The target was a MerR family transcriptional regulator from Bacteroidota, possibly a single domain of it.

Target sequence: MQDLISQDECCVQYNIESSFIQALGEYGLLEITTVAETTYVHAEQLHELEKFIRLHYDLNINMEGIDAIAHLLSKVQNLQQKNNYLRRRLLVLGDDEDIV

Starting nanobody, numbered sequentially like the target: QVQLQESGGGLVQAGGSLRLSCKASGITDGIDSITWYRQAPGKERELVALITGSGFTFTVDSVKGRFTISRDNVQNTVYLEMNNLKPEDTAVYYCNAKRGFFGESYWGQGTQVTVSS

Folding the sequences together gives this model.
Amino acid sequence: MQDLISQDECCVQYNIESSFIQALGEYGLLEITTVAETTYVHAEQLHELEKFIRLHYDLNINMEGIDAIAHLLSKVQNLQQKNNYLRRRLLVLGDDEDIV
Amino acid sequence: QVQLQESGGGLVQAGGSLRLSCKASGITDGIDSITWYRQAPGKERELVALITGSGFTFTVDSVKGRFTISRDNVQNTVYLEMNNLKPEDTAVYYCNAKRGFFGESYWGQGTQVTVSS
Repeated sequence: MQDLISQDECCVQYNIESSFIQALGEYGLLEITTVAETTYVHAEQLHELEKFIRLHYDLNINMEGIDAIAHLLSKVQNLQQKNNYLRRRLLVLGDDEDIV
Repeated sequence: QVQLQESGGGLVQAGGSLRLSCKASGITDGIDSITWYRQAPGKERELVALITGSGFTFTVDSVKGRFTISRDNVQNTVYLEMNNLKPEDTAVYYCNAKRGFFGESYWGQGTQVTVSS
């Protein structure tokens, strides 16, 4: 509850359209919360919002493109995590020498 | 690898002031947002204030007007200026840094703030 910032404040601060925040919510790219018919963004997601703003307003990437980019970056993150897990397993295997 | 070091905590009388520092070291390129959290004994960790990569600041209502967050990009340090401290502000204060597009999270060790009556 304390970590909410209104959609209107975000739009004023960043000079962006409310339809853009709504679209991010519809795509599942930004968690939005409605309380008493007012739409809020979680303050902890402002760093993500700022990156989506750059993609859309600075680079002219449409919502479908932003969604594709977010999806691909999520896949990269998952692969990096799996790579790190496998490297840890290899270090364990190197110590034991019988797992490879 | 990002390392965060909080400092500036301590014991202060109610109505007093403290300035917390969160200094980032290591691989600090790509850090964009820094958030201060606090955790009182027996309570969940709660957001206090944040500053984004663009410099936008957010402060929760319970400390608004009393706490101010700021950033010195030359020293890779974020400050939390805490004024008019109250006993309910007593907690361990942690800084958190987000790095990269989806914000990999890095935490400091925390600094104790104790406000006496």

Every structure here was predicted, and every verdict on binding came from assessing those modelled interfaces rather than from measurement.

The first mutant changed the binder's D to E at position 32, F to L at 56, F to H at 58 and F to L at 101. In CDR1, D32 had formed a salt bridge with target K51. In CDR2, F56 had rested on target I5, Q13, Y14 and L46, and F58 on D3, L4, I5 and A43. In CDR3, F101 had met target K51, F52, L55 and L73. Following these replacements, predicted binding was greatly reduced. E32 reached target R54 as well, but each former phenylalanine site lost contacts, so thinner hydrophobic packing probably outweighed that gain. The starting design remained the template, the best so far.

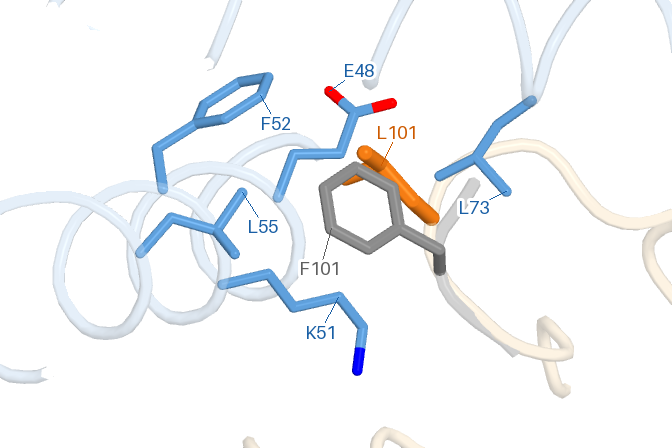
F to L at position 101 beside target K51, F52, L55 and L73, with the old side chain gray, the new one orange and target residues blue. Throughout, dashed lines are the polar contacts of just the one model drawn; only those that persist from model to model count as bonds in the text.

Next came S to A at position 33, which had grazed target H47, with F to Y at 56 and F to N at 58. These mutations severely compromised predicted affinity. No reliable pose emerged, but adding polarity at both CDR2 phenylalanines may have spoiled their packing.

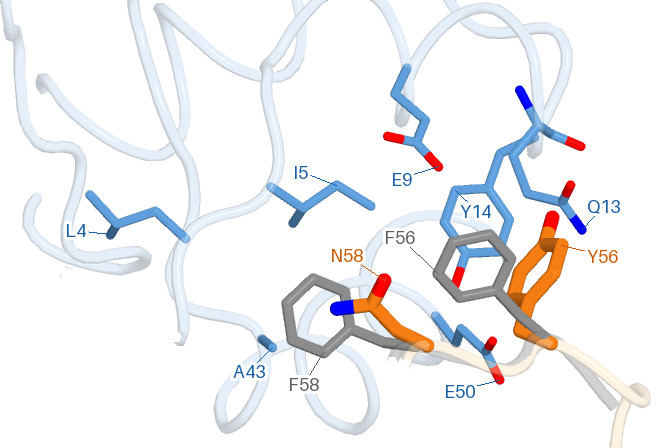
F to Y at position 56 and F to N at 58, laid onto the template's pose near target L4, I5, Y14 and A43.

Another mutant combined D to S at position 32, S to Y at 33 and F to I at 102, whose ring had touched target A70 and L73. According to the prediction, this made the binder worse at holding the target. Y33 hydrogen-bonded to the backbone of target A43 and met L46 and H47, while I102 lay against Q77. S32, however, had no lasting contact, and the missing salt bridge may have mattered more.

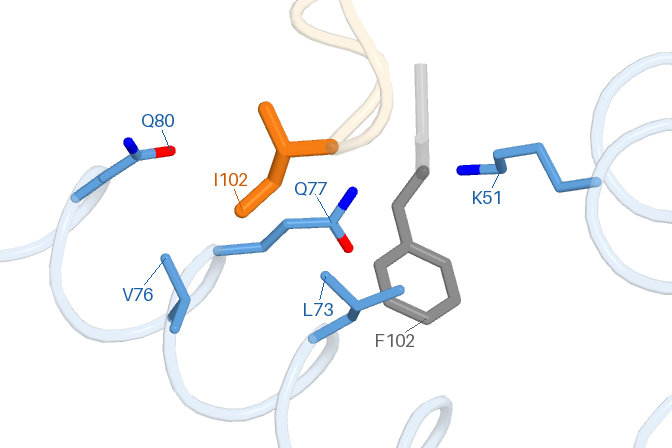
F to I at position 102 near target L73, V76 and Q77, with the old binder laid onto the new pose.

Then G to T at position 53, at the edge of target E50, joined F to S at 56 and F to Y at 58, both over the patch around target I5. Following these replacements, modelled binding fell sharply. S56 hydrogen-bonded to target Y14 and E50, Y58 lost target L4, and binder S54 lost its backbone bond to E50. The new polar contacts apparently could not repay the lost packing.

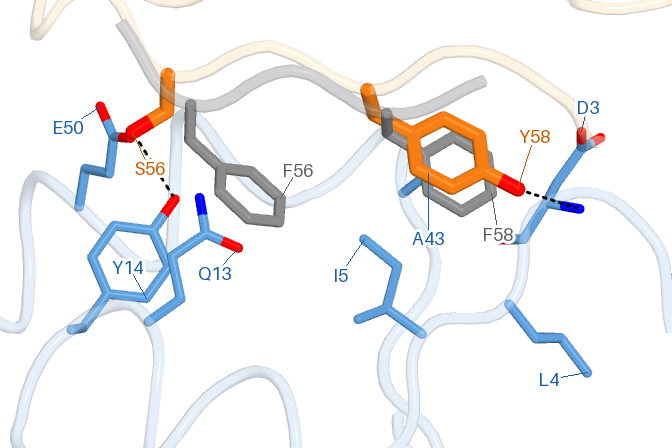
F to Y at position 58 and F to S at 56, with target L4, I5, Y14 and E50.

The next mutant carried S to R at position 33, S to N at 54, F to Y at 101 and F to N at 102. S54 had hydrogen-bonded to target E50, and both phenylalanines had touched target L73. These mutations badly compromised expected affinity. The complex could not be modelled with confidence; perhaps the more polar CDR3 suited the target's leucines poorly.

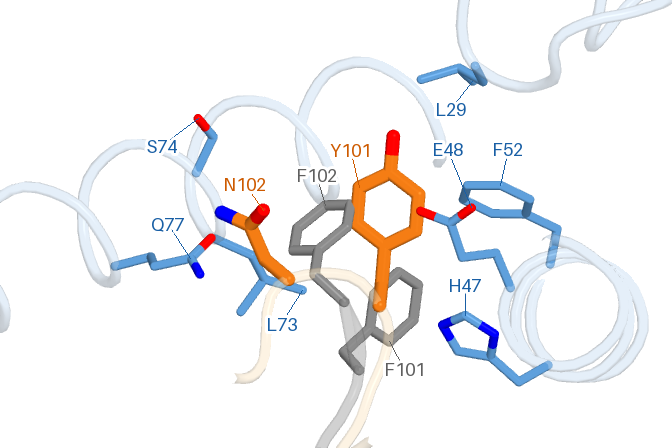
F to Y at position 101 and F to N at 102, laid onto the template's pose near target F52, L73 and Q77.

T to N at position 52 came with F to L at 56 and F to Y at both 101 and 102. T52 had touched target L46 and hydrogen-bonded to E50. According to the prediction, this binder was far worse at holding the target. Its placement was uncertain, though burying hydroxyls in CDR3 or disturbing the E50 bond could have been costly.

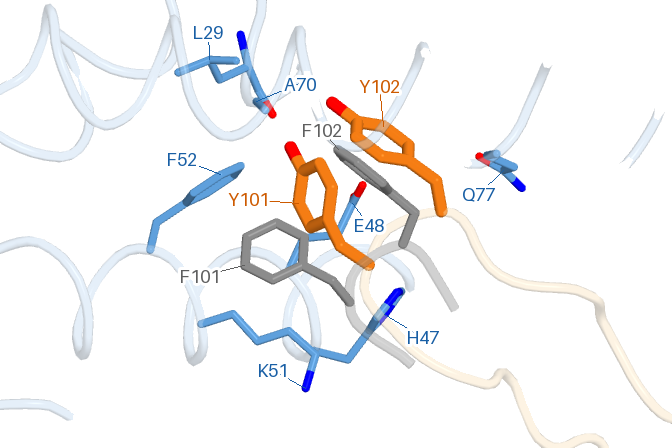
F to Y at positions 101 and 102, laid onto the template's pose near target K51, F52 and A70.

Next were S to A at position 54, F to G at 56, G to Q at 100 and G to S at 103. The two glycines had only brushed target K51 and H47, respectively. Following these replacements, predicted binding dropped steeply, with no trustworthy pose. Removing both the hydroxyl that bonded to target E50 and the ring against Y14 plausibly undermined CDR2.

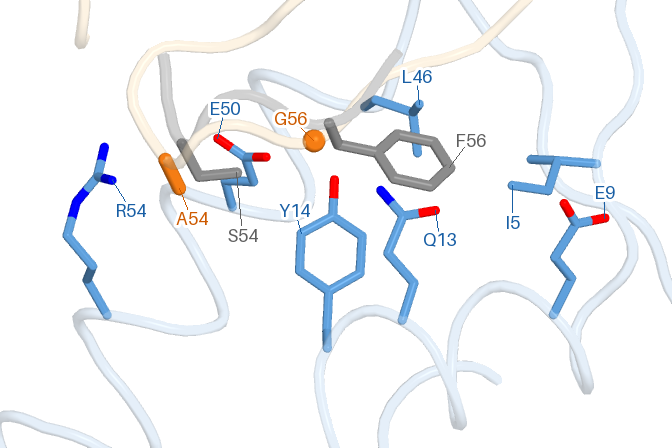
F to G at position 56 and S to A at 54, with target I5, Y14, L46 and E50.

Another mutant took D to E at position 32, S to A at 33, F to V at 102 and G to S at 103, where the old residues had met target K51, H47, A70 and L73. These mutations boosted predicted affinity. E32 formed a salt bridge with target R54, V102 lay against V76, and S103 hydrogen-bonded to E48 and K51. The longer acid and added hydroxyl probably suited this charged surface, although no single replacement could be credited. This mutant became the template.

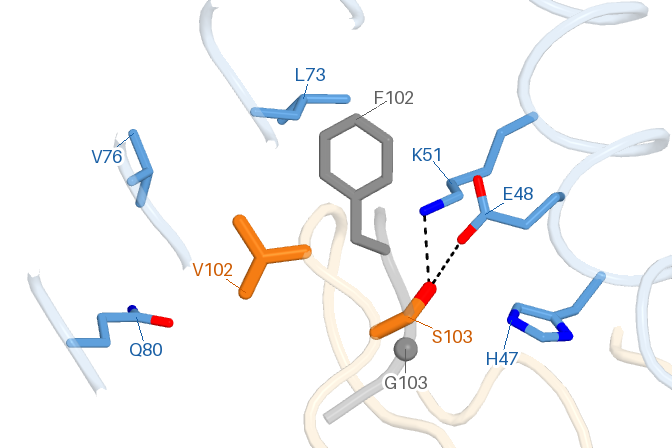
F to V at position 102 and G to S at 103 near target E48, K51 and V76, with the old binder laid onto the new pose.

Onto it went F to L at position 56, R to I at 99 and E to L at 104. F56 had covered the patch around target Y14, R99 had made no stable contact, and E104 had skimmed target N84. According to the prediction, this made the binder better at holding the target. L56 kept target Q13, Y14 and L46, and I99 stayed clear. L104 settled against target Q77 and Q80, and binder S103 gained a backbone bond to Q77, suggesting that CDR3 fitted that helix more closely. All three were carried into the new template.

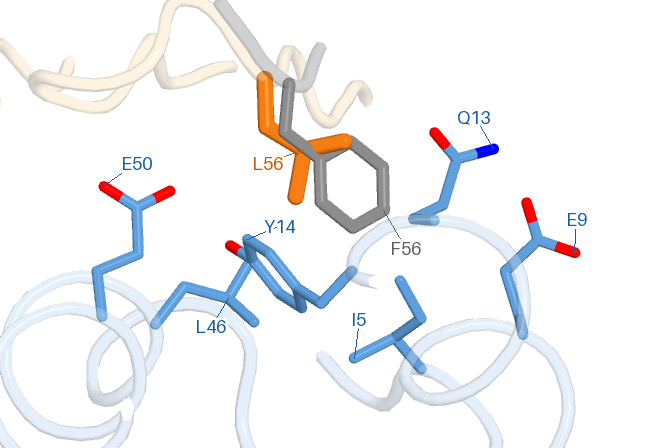
F to L at position 56, with target I5, Q13, Y14 and L46.

The following mutant had A to S at position 33, I to M at 34 and K to V at 98. A33 and K98 had leaned on target H47, while I34 had no regular partner. After these replacements, predicted binding was essentially unaltered. S33 only grazed H47, M34 stayed clear and V98 kept the H47 contact, so the lysine's charge seemed dispensable. The template stood.

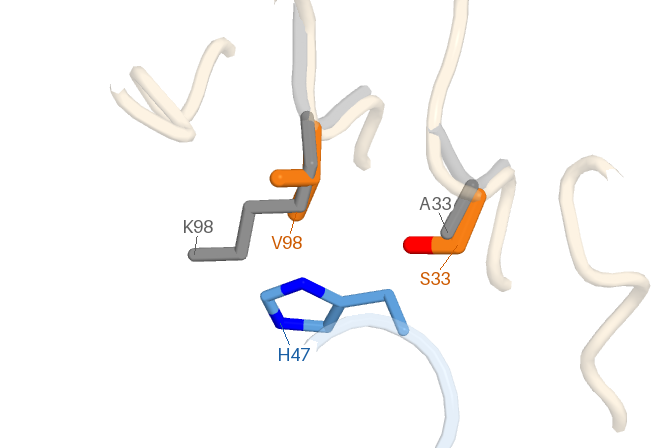
K to V at position 98 and A to S at 33, beside target H47.

The same replacements at 33 and 34 then accompanied G to S at position 30, away from the interface, and L to F at 56, against target Q13, Y14 and L46. These mutations spared predicted affinity, and the template stayed. F56 regained target I5 without evident benefit. Either hydrophobic residue apparently served, so the previous gain more likely came from CDR3.

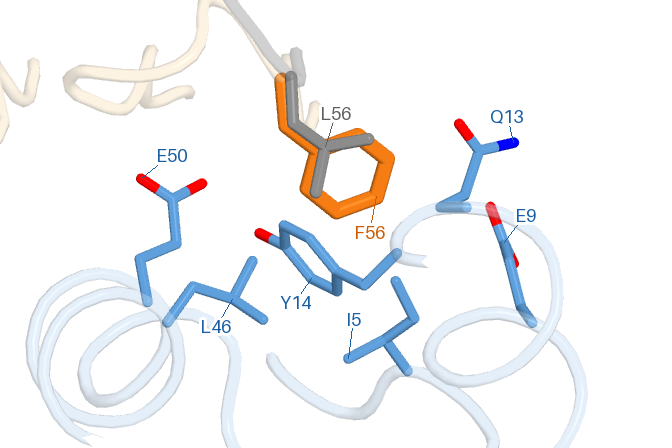
L to F at position 56, with target I5, Q13, Y14 and L46.

Then came L to A at position 50, G to N at 53, S to Y at 54 and K to L at 98. The old residues had touched target A43, E50, E50 and H47, in that order. According to the prediction, this binder held the target far less well. Y54 reached target Y14 and R54 and L98 kept H47, but A50 lost A43. N53 and Y54 bonded to E50 only through their backbones, so losing the serine's hydrogen bond and the leucine's packing may have hurt.

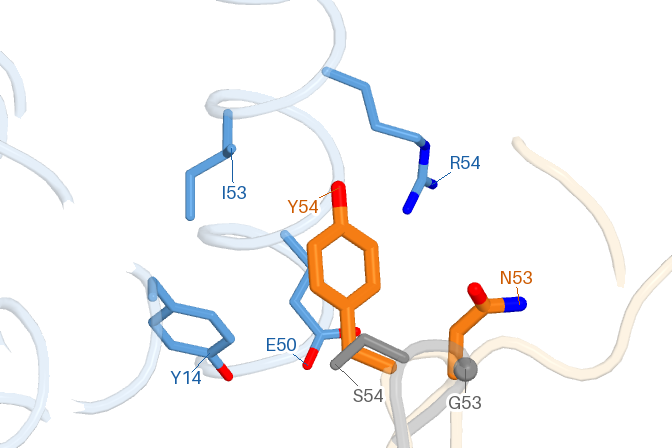
S to Y at position 54 and G to N at 53, with target Y14, E50 and R54.

Next, A to Y at position 33, beside target H47, joined F to Y at 58, on target L4 and its neighbours, and L to K at 104, on target Q77 and Q80. Following these replacements, computed binding was much reduced. Y33 again bonded to the backbone of target A43, but Y58 again lost L4, K104 found no steady partner, and S103 lost its bond to Q77. Packing had probably loosened at both ends of the interface.

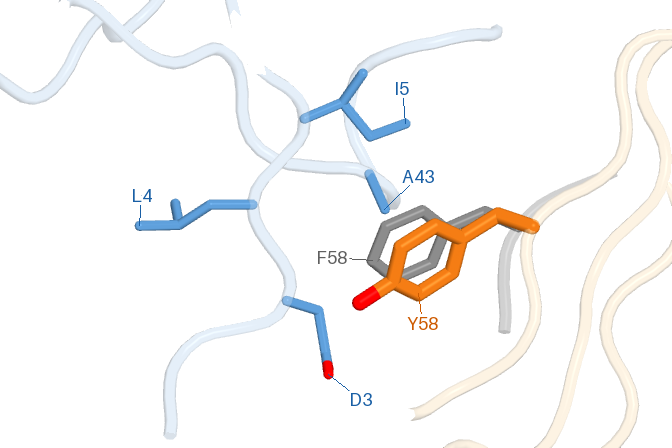
F to Y at position 58, with target D3, L4, I5 and A43.

Another mutant combined A to P at position 33, L to F at 50, F to P at 58 and L to Y at 104. L50 and F58 had shared target A43, while A33 had met H47 and L104 the two glutamines. These mutations heavily compromised predicted affinity. No dependable pose was found; the prolines may have distorted the binder's backbone.

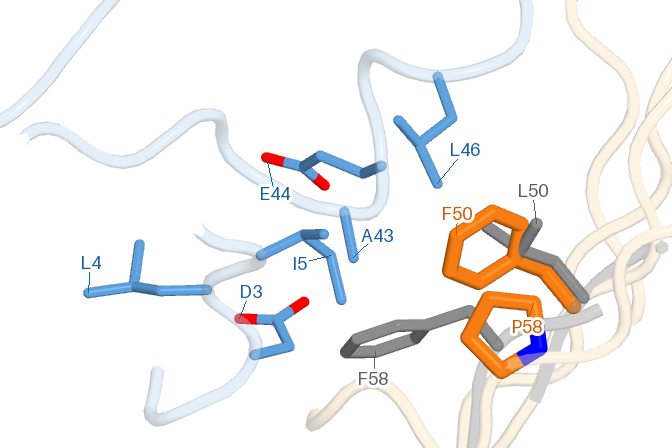
F to P at position 58 and L to F at 50, with target L4, I5, A43 and E44.

T to L at position 52 and S to E at 54 replaced the hydroxyls bonded to target E50, alongside L to P at 104, against target Q77 and Q80. According to the prediction, the binder became far worse at holding the target. The pose was unresolved, but a glutamate facing E50 would likely be repelled.

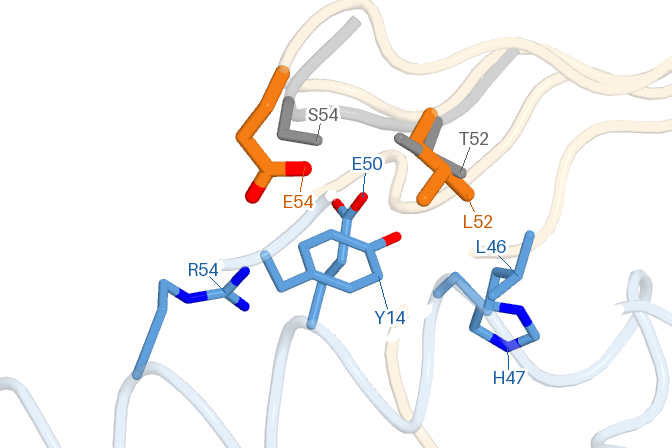
S to E at position 54 and T to L at 52, laid onto the template's pose near target L46, E50 and R54.

Then A to P at position 33 and L to P at 104 returned with T to I at 52 and L to D at 56, where the old residues had met target E50 and the Y14 patch. Following these replacements, predicted binding was greatly reduced, again without a credible pose. Besides any strain from proline, I52 lacked a hydroxyl and D56 brought charge to a largely nonpolar site.

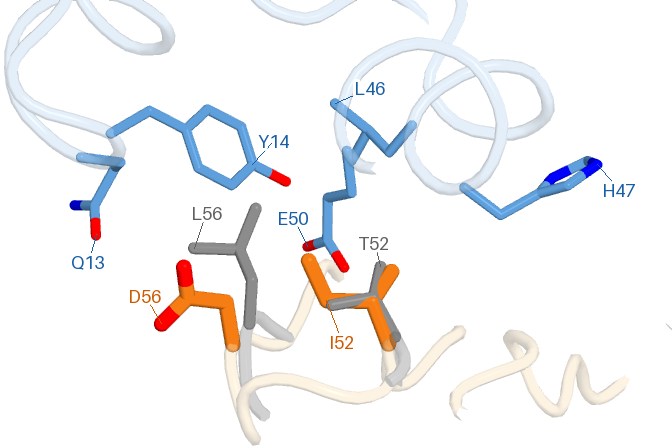
L to D at position 56 and T to I at 52, laid onto the template's pose near target Y14, L46 and E50.

The best design was therefore the template carrying E32, A33, L56, I99, V102, S103 and L104. It had a confidently modelled interface and was predicted to bind far better than the start.

Final sequence: QVQLQESGGGLVQAGGSLRLSCKASGITDGIEAITWYRQAPGKERELVALITGSGLTFTVDSVKGRFTISRDNVQNTVYLEMNNLKPEDTAVYYCNAKIGFVSLSYWGQGTQVTVSS

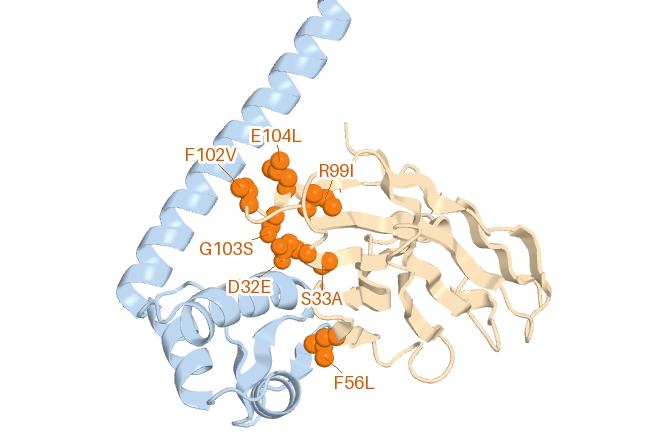
The whole final complex, with the target pale blue, the binder pale orange and side chains that differ from the start as orange spheres.

Since replacements always came in groups, the lessons for single positions remained inferences. The predictions favored hydrophobic packing from binder F58 on target L4, I5 and A43, from leucine or phenylalanine at 56 on Y14 and L46, and from F101 on L55 and L73. Between those patches, they favored small hydroxyl side chains at 52 and 54 for target E50, glutamate at 32 for R54, serine at 103 for K51, and alanine or serine at 33 beside H47. Valine at 102 and leucine at 104 suited the helix bearing target V76, Q77 and Q80. Framework Y37 and L47, never varied, held target E44.

The predictions disfavored mutants that put polar residues at 56 or 58, replaced F101, removed the hydroxyls facing target E50, placed bulk at 33 or lysine at 104, or introduced proline at the interface.